A tyrosine flanked by a methionine and a cysteine sits in a loop near the N terminus of the target, a YgiT-type zinc finger domain protein. The binder, an antibody Fv, meets this loop along with nearby strands and a helix.

Target sequence: MKCMYCQGEMERGTAPFHIDRKSYHLMLDTIPAWVCAQCGEVYFDEAEADTIQQIIRAVDEKTEKMSVSV

Starting design: VH: QVQLVQSGAEVKKPGASVKVSCKASGYTFTKSGMNWVRQAPRQGLEWMGMIGGGGDSVRYAQKFKDRVTMTRDTSTSTVYMELSSLRSEDTAVYYCARHYNGDGTTRIDYWGQGTLVTVSS VL: DIVMTQTPLSLSVTPGQPASISCRSSESVLERNGFSLLYWYLHKPGQPPQLLIYLVSFQFSGVPDRFSGSGSGTDFTLKISRVEAEDVGVYYCMQISEESITFGGGTKVEIK

Co-folded model of the target and the binder:
């Protein structure tokens, strides 16, 4: 597998995932990933990406409900 | 704290070359790439290319591929951009900007202060 | 290359009022890791560009909550819920593709 940005070899490993939202911060420490040996680009397979997206949607939904009740 | 400090302003004649430096600190230099972006007077932002954090990978915008060279020196945490065969339309402020992708969220987040290059006959 | 078209080209806003900036791409913006590679920058005079929003809707560190982004595919929007004097400058959208990185033409925001 080749890196999108630098054409380096992608190596199987793990990487963190981190984002900030208005009402929360999300950190997932060790996610199975492909990591570029040259530039460090992180690529998640579809299964991991789908899981991350589901977590974000769920947290967005739950924190919105809590904000409305307050 | 991420910092990108660029070399000072340059005045050049048409046909010359310019080499701008960008010294990085506050992060693991080899784990992020570096972009170069310029802005000519009264113009928008224009991407010139990037160099990877590890290895010798470069990626140049098509417009500049025959005139630009990007290099890095890991021992000094410094990236260089050299633009040759200068023309008056190359008068611009040149920025380095960090290409971060180590947490699955690709972004160009921190920018140097900019280097004014003036090309005049 | 993907062309990024911003509207409006300029915007004059009364302090405290909302503002909205549109960015349209000539092709669908690339998705990686489940995110569209679409970004918003503010370029104030005398300063380097600063990242406001990454991956369509995520605020970068230190960016006030009044900035928000949305959109998908070819149509993206930056909103400022209450414009303040410090928000003056030129706003750019940017996309990252496999071939290149391109910026929109910019939207100048001024206080009326």
């Amino acid at each position: 597998m080749k890196c999108m940005y630098c054409q380096g070899e992608m190596e199987r490993g793990t990487a963190p995932f981190h984002i900030d939202r208005k009402s929360y911060h999300l950190m997932l420490d060790t996610i199975p990933a492909w990591v570029c040996a040259q530039c460090g680009e992180v690529y998640f397979d579809e299964a991991e990406a789908d899981t991350i997206q589901q977590i974000i949607r769920a947290v967005d939904e739950k924190t919105e409900k809590m904000s409305v009740s307050v | 704290q991420v910092q990108l400090v660029q070399s000072g302003a340059e005045v050049k004649k048409p046909g010359a070359s310019v080499k701008v430096s960008c010294k990085a600190s506050g992060y693991t230099f080899t784990k992020s790439g570096m972009n170069w972006v310029r802005q000519a007077p009264r113009q928008g932002l224009e991407w010139m290319g990037m160099i990877g954090g590890g290895g010798d990978s470069v990626r140049y915008a098509q417009k500049f591929k025959d005139r630009v060279t990007m290099t890095r020196d890991t021992s000094t945490s410094t990236v260089y951009m050299e633009l040759s065969s200068l023309r008056s339309e190359d008068t611009a402020v040149y920025y380095c900007a960090r290409h971060y992708n180590g947490d699955g969220t690709t972004r160009i987040d921190y920018w140097g202060q900019g280097t004014l290059v003036t090309v005049s006959s | 290359d993907i062309v990024m078209t911003q509207t409006p080209l300029s915007l004059s806003v009364t302090p405290g009022q909302p503002a909205s900036i549109s960015c349209r791409s000539s092709e669908s913006v690339l998705e990686r890791n489940g995110f569209s590679l679409l970004y918003w920058y503010l370029h104030k005079p005398g300063q380097p560009p600063q990242l406001l929003i990454y991956l369509v809707s995520f605020q970068f560190s230190g960016v006030p909550d009044r900035f928000s982004g949305s959109g998908s595919g070819t149509d993206f929007t930056l909103k400022i819920s209450r414009v303040e004097a410090e928000d003056v400058g030129v706003y750019y959208c940017m996309q990252i593709s496999e071939e290149s990185i391109t910026f929109g033409g910019g939207t100048k925001v001024e206080i009326k």

Structures and effects on binding are computed, not measured, and reflect how a predictive model judges each interface. Numbering runs sequentially along each chain rather than by an antibody convention. Binder residues are marked heavy or light, and unmarked residues belong to the target.

## Mutant 1: heavy G53Q, light F35Y

Heavy G53 in CDR-H2 grazes Q38 and C39, while light F35 in CDR-L1 rests against F17, Q53 and I56. The pair of mutations is predicted to be strongly unfavorable for binding. No reliable pose emerges, so contacts cannot show which is responsible. The starting sequence remains the working design.

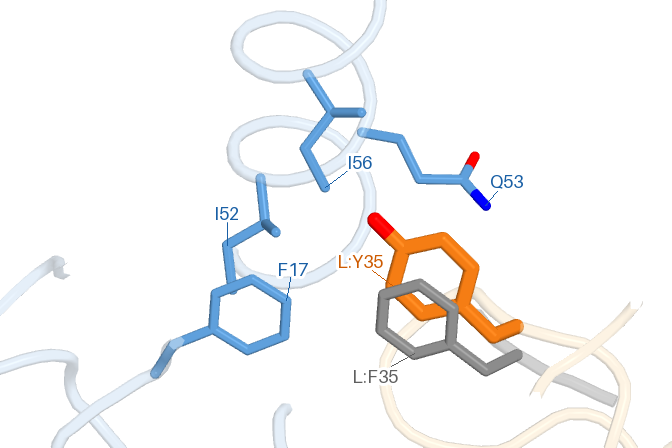
Light F35Y, with the old side chain gray, the new one orange, and target F17, I52, Q53 and I56 blue. Only one of the repeated predictions is pictured each time, with dashes for its possible hydrogen bonds; only those that persist from model to model count as bonds in the text.

## Mutant 2: heavy S57T

Heavy S57 in CDR-H2 touches C6 and hydrogen-bonds to its backbone. The threonine variant is predicted to bind about as tightly as the working design and is not kept. It preserves those contacts, reaches Q7 and bonds to Q38, so extra contacts need not bring a benefit.

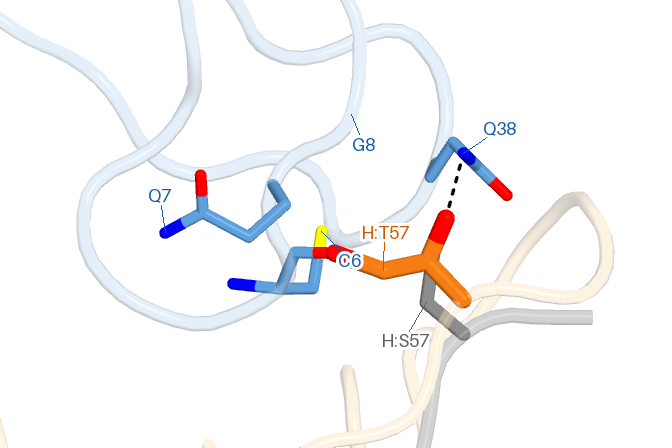
Heavy S57T beside target C6, Q7, G8 and Q38.

## Mutant 3: heavy S57F

If phenylalanine replaces the same serine beside C6, binding is expected to stay about the same. The ring lies against Y5, C6 and Q7, but the backbone hydrogen bond disappears, as does the contact of heavy D103 with H18. The position seems tolerant of size, and serine stays.

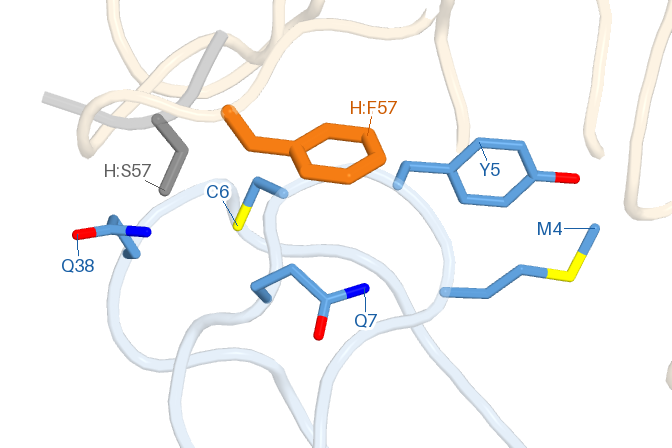
Heavy S57F with target Y5, C6 and Q7.

## Mutant 4: light N33Y

Light N33 in CDR-L1 hydrogen-bonds to the backbone of V42 and F44 and sits against Y43 and F44. Taken on its own, the mutation appears to disfavor binding in the model. Tyrosine reaches A49 and keeps the V42 bond but loses the one to F44. A compact amide, able to both donate and accept, probably suits this backbone better. Asparagine is retained.

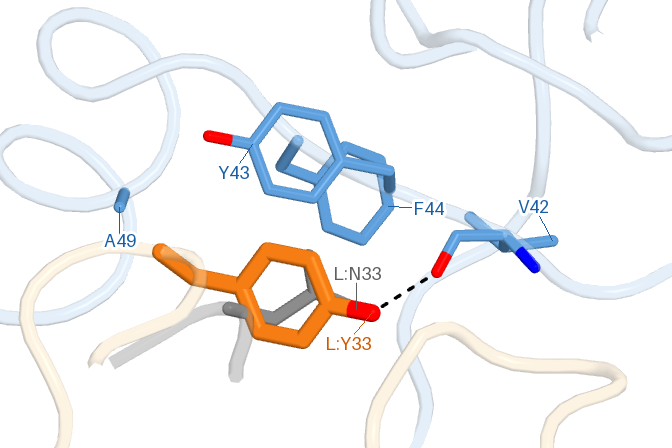
Light N33Y near target V42, Y43, F44 and A49.

## Mutant 5: light I96E

Light I96 in CDR-L3 only brushes M4 and Y5. Carrying glutamate here, the modelled complex appears more stable than the working design. The new side chain lies against Y5 and hydrogen-bonds to it. Heavy T106 also bonds to Y5 and heavy N101 gains contact with it, although the bonds from heavy S57 to C6 and heavy N101 to E41 are lost. The tyrosine hydroxyl likely benefits from a polar partner, which isoleucine cannot supply. Light I96E is carried forward.

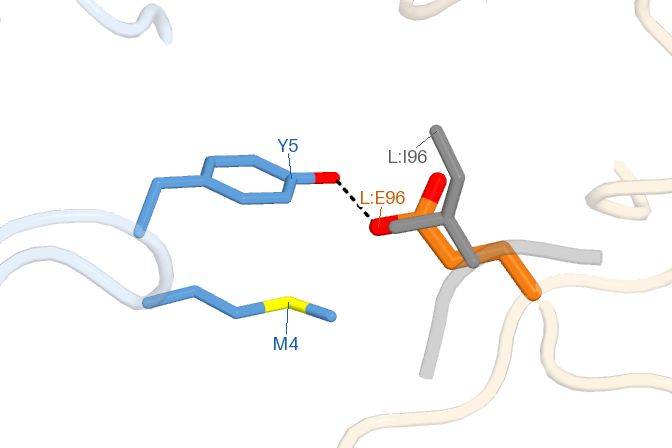
Light I96E next to target M4 and Y5.

## Mutant 6: light R32N, light F58L

Light R32 in CDR-L1 contacts M4 and Y43 and forms a salt bridge with E41. Light F58 in CDR-L2 leans on I19 and R21. Together the mutations are computed to be highly unfavorable for binding, and the mutant is dropped. There is no dependable pose to inspect. Losing the positive charge beside E41 is a plausible cause, but the two effects are not separated.

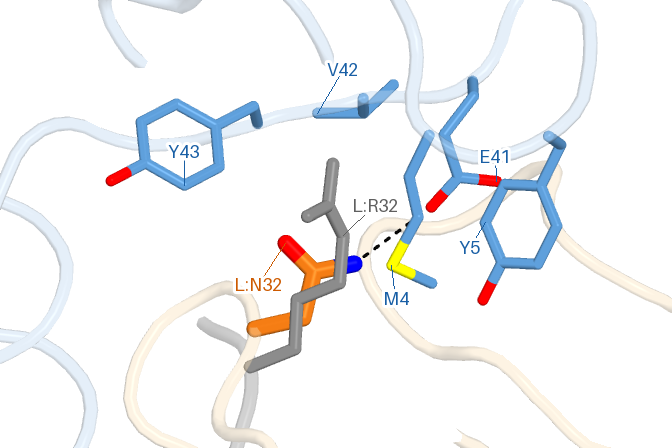
Light R32N among target M4, E41, V42 and Y43.

## Mutant 7: light L37R, light E96T

Light L37 in CDR-L1 scarcely reaches Y5, whereas light E96 hydrogen-bonds to it. This variant is predicted to bind less tightly than the working design, which stands. Arginine forms its own bond to Y5, but threonine hardly touches that residue, and heavy T106 loses its bond to it. One new partner apparently cannot replace the network around the glutamate, though either mutation may contribute.

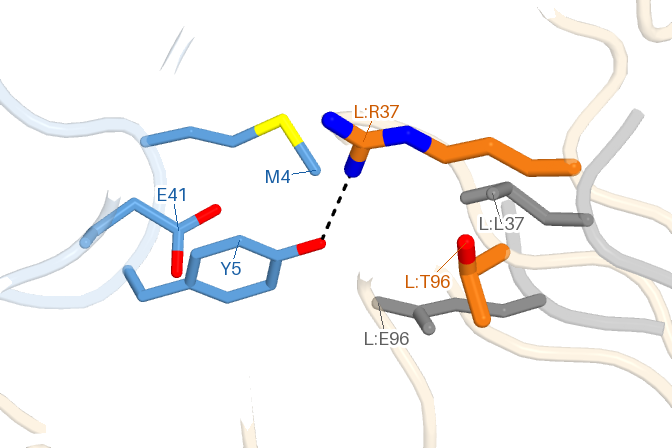
Light E96T and light L37R with target M4, Y5 and E41.

## Mutant 8: heavy G33F, heavy N101L

Heavy G33 in CDR-H1 makes no lasting target contact. Heavy N101 in CDR-H3 touches Y5 and E41 and pairs backbone to backbone with V42. If both mutations are introduced, binding is expected to improve. Phenylalanine covers Y5, C6 and C39, and leucine meets Y5, C39 and E41 without the V42 bond. Heavy K31 gains a bond to Q38 as heavy G55 loses one. Nonpolar bulk probably suits the tyrosine ring and neighboring cysteines. Both mutations enter the working design and share the credit.

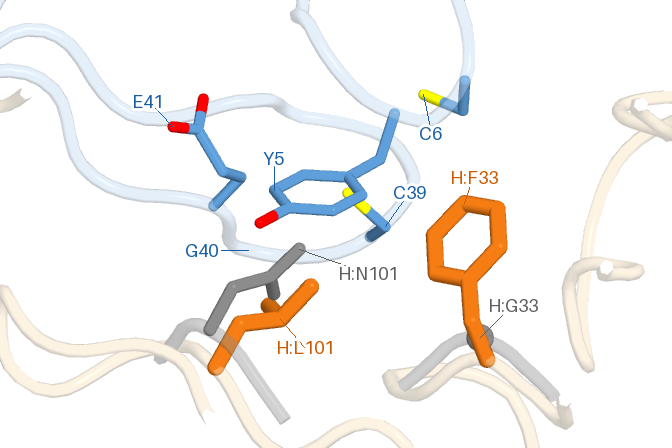
Heavy N101L and heavy G33F around target Y5, C6, C39 and E41.

## Mutant 9: heavy G55F, light F58L

Heavy G55 in CDR-H2 skims Q38, and light F58 rests on I19 and R21. With both mutations, the modelled binder appears to hold the target more tightly. The new ring spreads over C6, Q38 and C39, while leucine keeps the same two partners. Light Y54 and light S57 each give up a hydrogen bond. Added burial of the cysteine loops may explain the gain, but leucine may help too. Both are kept.

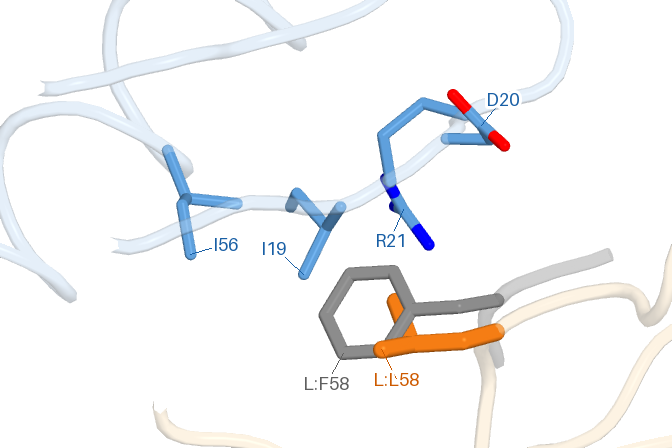
Light F58L beside target I19, D20, R21 and I56.

## Mutant 10: heavy S57V, light L58F

Heavy S57 touches C6, and light L58, here returned to phenylalanine, touches I19 and R21. Taken together, the mutations are predicted to disfavor binding and are discarded. Both positions keep their partners, though heavy R59 loses a bond to the M4 backbone. The contacts explain little. Since heavy position 57 tolerated other residues, the result tentatively suggests a preference for leucine at light position 58.

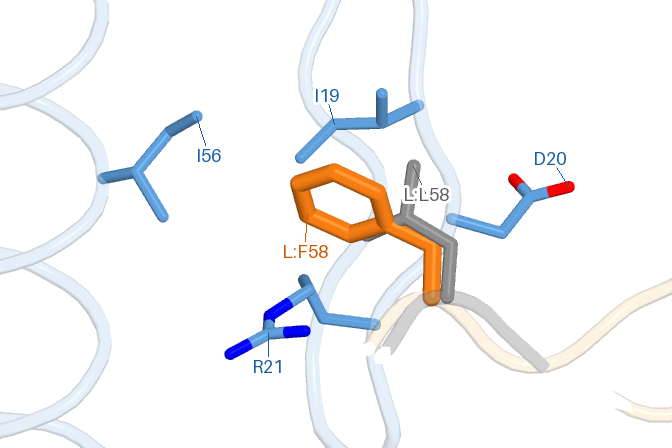
Light L58F with target I19, D20, R21 and I56.

## Mutant 11: heavy F33L, light S57F

Heavy F33 covers Y5, C6 and C39, and light S57 in CDR-L2 bonds through its backbone to R21. Carrying both mutations, the computed complex appears about as stable as the working design, which is unchanged. Leucine retains only Y5, while the new phenylalanine keeps the backbone bond and presses against R21 and I56. A loss and a gain may cancel, or neither may matter much.

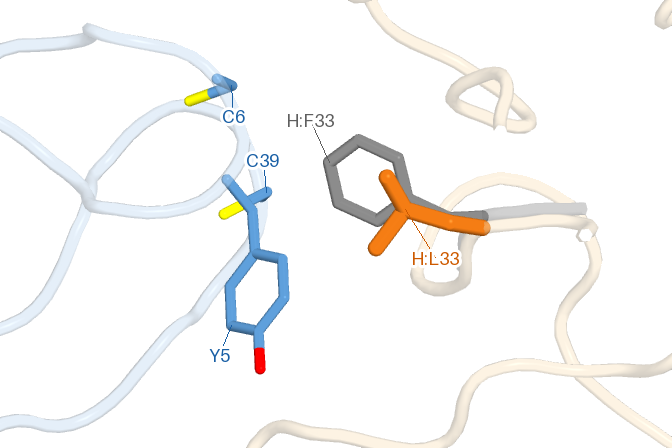
Heavy F33L near target Y5, C6 and C39.

## Mutant 12: light R32Y, light E98D

Light R32 pairs with E41 and touches M4 and Y43, and light E98 in CDR-L3 also touches M4. The combination is predicted to be unfavorable for binding and is set aside. Tyrosine hydrogen-bonds to E41 and the V42 backbone but cannot form a salt bridge. The shorter aspartate hardly reaches M4, which light E96 also ceases to contact. Lost charge pairing and thinner coverage of M4 are both plausible causes.

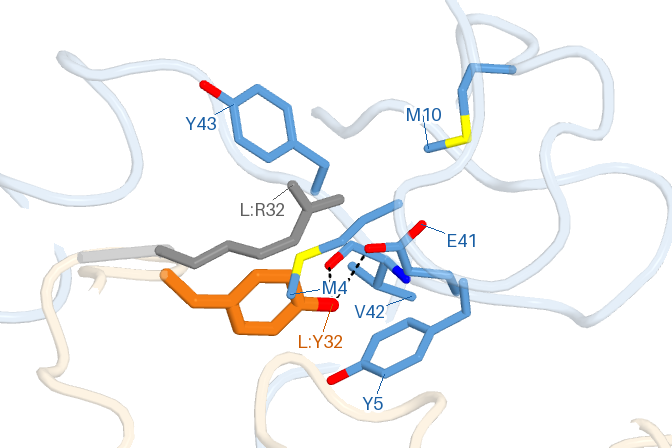
Light R32Y among target M4, E41, V42 and Y43.

## Mutant 13: light N33L, light E98L

Light N33 bonds to the backbone of V42 and F44, and light E98 lies against M4. This variant is predicted to bind far less tightly than the working design and is not adopted. Light L98 still meets M4. Light L33 contacts F17, F44, A49 and Q53, but both original bonds vanish, along with that from light G34 to Q53. As in mutant 4, leaving target backbone groups unpaired seems costly, although the second mutation may share the blame.

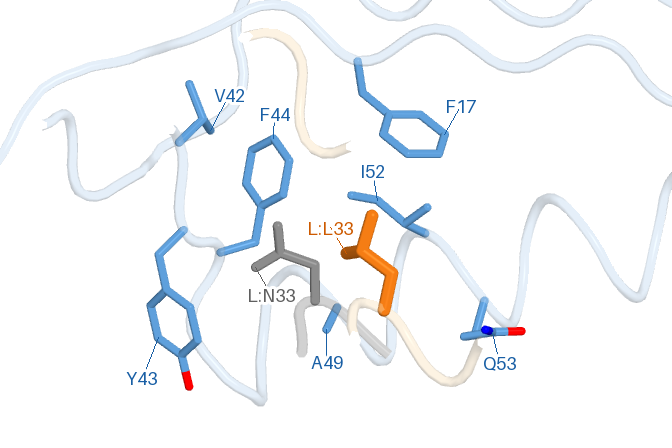
Light N33L with target F17, V42, F44, A49 and Q53.

## Mutant 14: heavy L101I, heavy T106I

In CDR-H3, heavy L101 contacts Y5, C39 and E41, and heavy T106 contacts Y5. If both become isoleucine, binding is expected to weaken. Their partners are unchanged, while heavy M50 gains Y5 and light E96 loses M4, so the contacts offer no clear reason. Altered branching or removal of the threonine hydroxyl might spoil the fit around Y5. Neither mutation is kept.

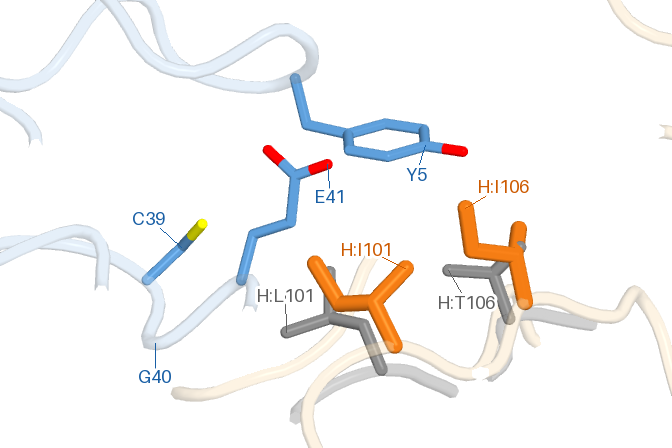
Heavy L101I and heavy T106I beside target Y5, C39, G40 and E41.

## Mutant 15: heavy T105L, light R32K

Heavy T105 in CDR-H3 lightly touches F17, H18 and I19. Light R32 contacts M4 and Y43 and pairs with E41. With both mutations, the binder is predicted to bind more tightly. Lysine preserves the salt bridge and adds a bond to the V42 backbone, while leucine makes only glancing contacts. The backbones of heavy G102 and heavy D103 now bond to E41, though heavy F33 loses C39 and heavy D103 loses H18. Fuller pairing of E41 may underlie the gain, which cannot be assigned to either mutation alone. Both are kept.

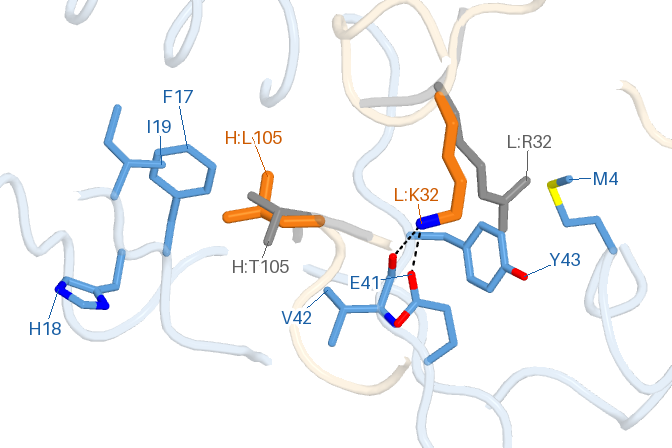
Light R32K and heavy T105L with target M4, F17, H18, I19, E41, V42 and Y43.

## What the target asks of a binder

Mutant 15 is the best design overall, with a confidently modelled interface and predicted binding far better than at the start. It carries heavy G33F, G55F, N101L and T105L, together with light R32K, F58L and I96E.

Final design: VH: QVQLVQSGAEVKKPGASVKVSCKASGYTFTKSFMNWVRQAPRQGLEWMGMIGGGFDSVRYAQKFKDRVTMTRDTSTSTVYMELSSLRSEDTAVYYCARHYLGDGLTRIDYWGQGTLVTVSS VL: DIVMTQTPLSLSVTPGQPASISCRSSESVLEKNGFSLLYWYLHKPGQPPQLLIYLVSLQFSGVPDRFSGSGSGTDFTLKISRVEAEDVGVYYCMQESEESITFGGGTKVEIK

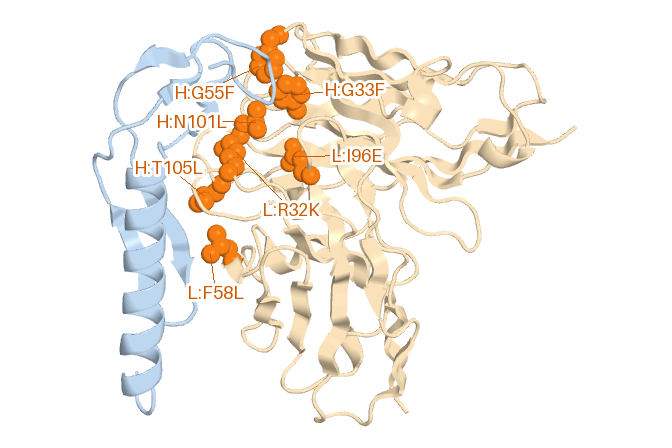
The whole final complex, with the target pale blue, the binder pale orange, and side chains that differ from the start as orange spheres.

The predictions favor surrounding Y5 with both polar and nonpolar partners. Light E96 and heavy T106 supply hydrogen bonds, while heavy F33, heavy F55 and heavy L101 together cover the tyrosine and the cysteine loops. Of the retained mutations, only light I96E is tested alone.

Along E41 to F44, they favor a positive side chain at light position 32, lysine in the best design, and the small amide of light N33 against the backbone. Nonpolar light F35 and light L58 complete the interface at F17, I56 and I19. Heavy position 57 tolerates threonine or phenylalanine without evident benefit.

The changes to avoid, mostly inferred from paired mutations, are removing the charge at light position 32, placing bulky or nonpolar residues at light position 33, shortening light E96, and putting isoleucine at both heavy positions 101 and 106. Heavy G53Q combined with light F35Y also fares poorly. Added bulk appears most useful where it fills space beside the cysteines and leaves the polar partners of Y5, E41 and the adjoining backbone in place.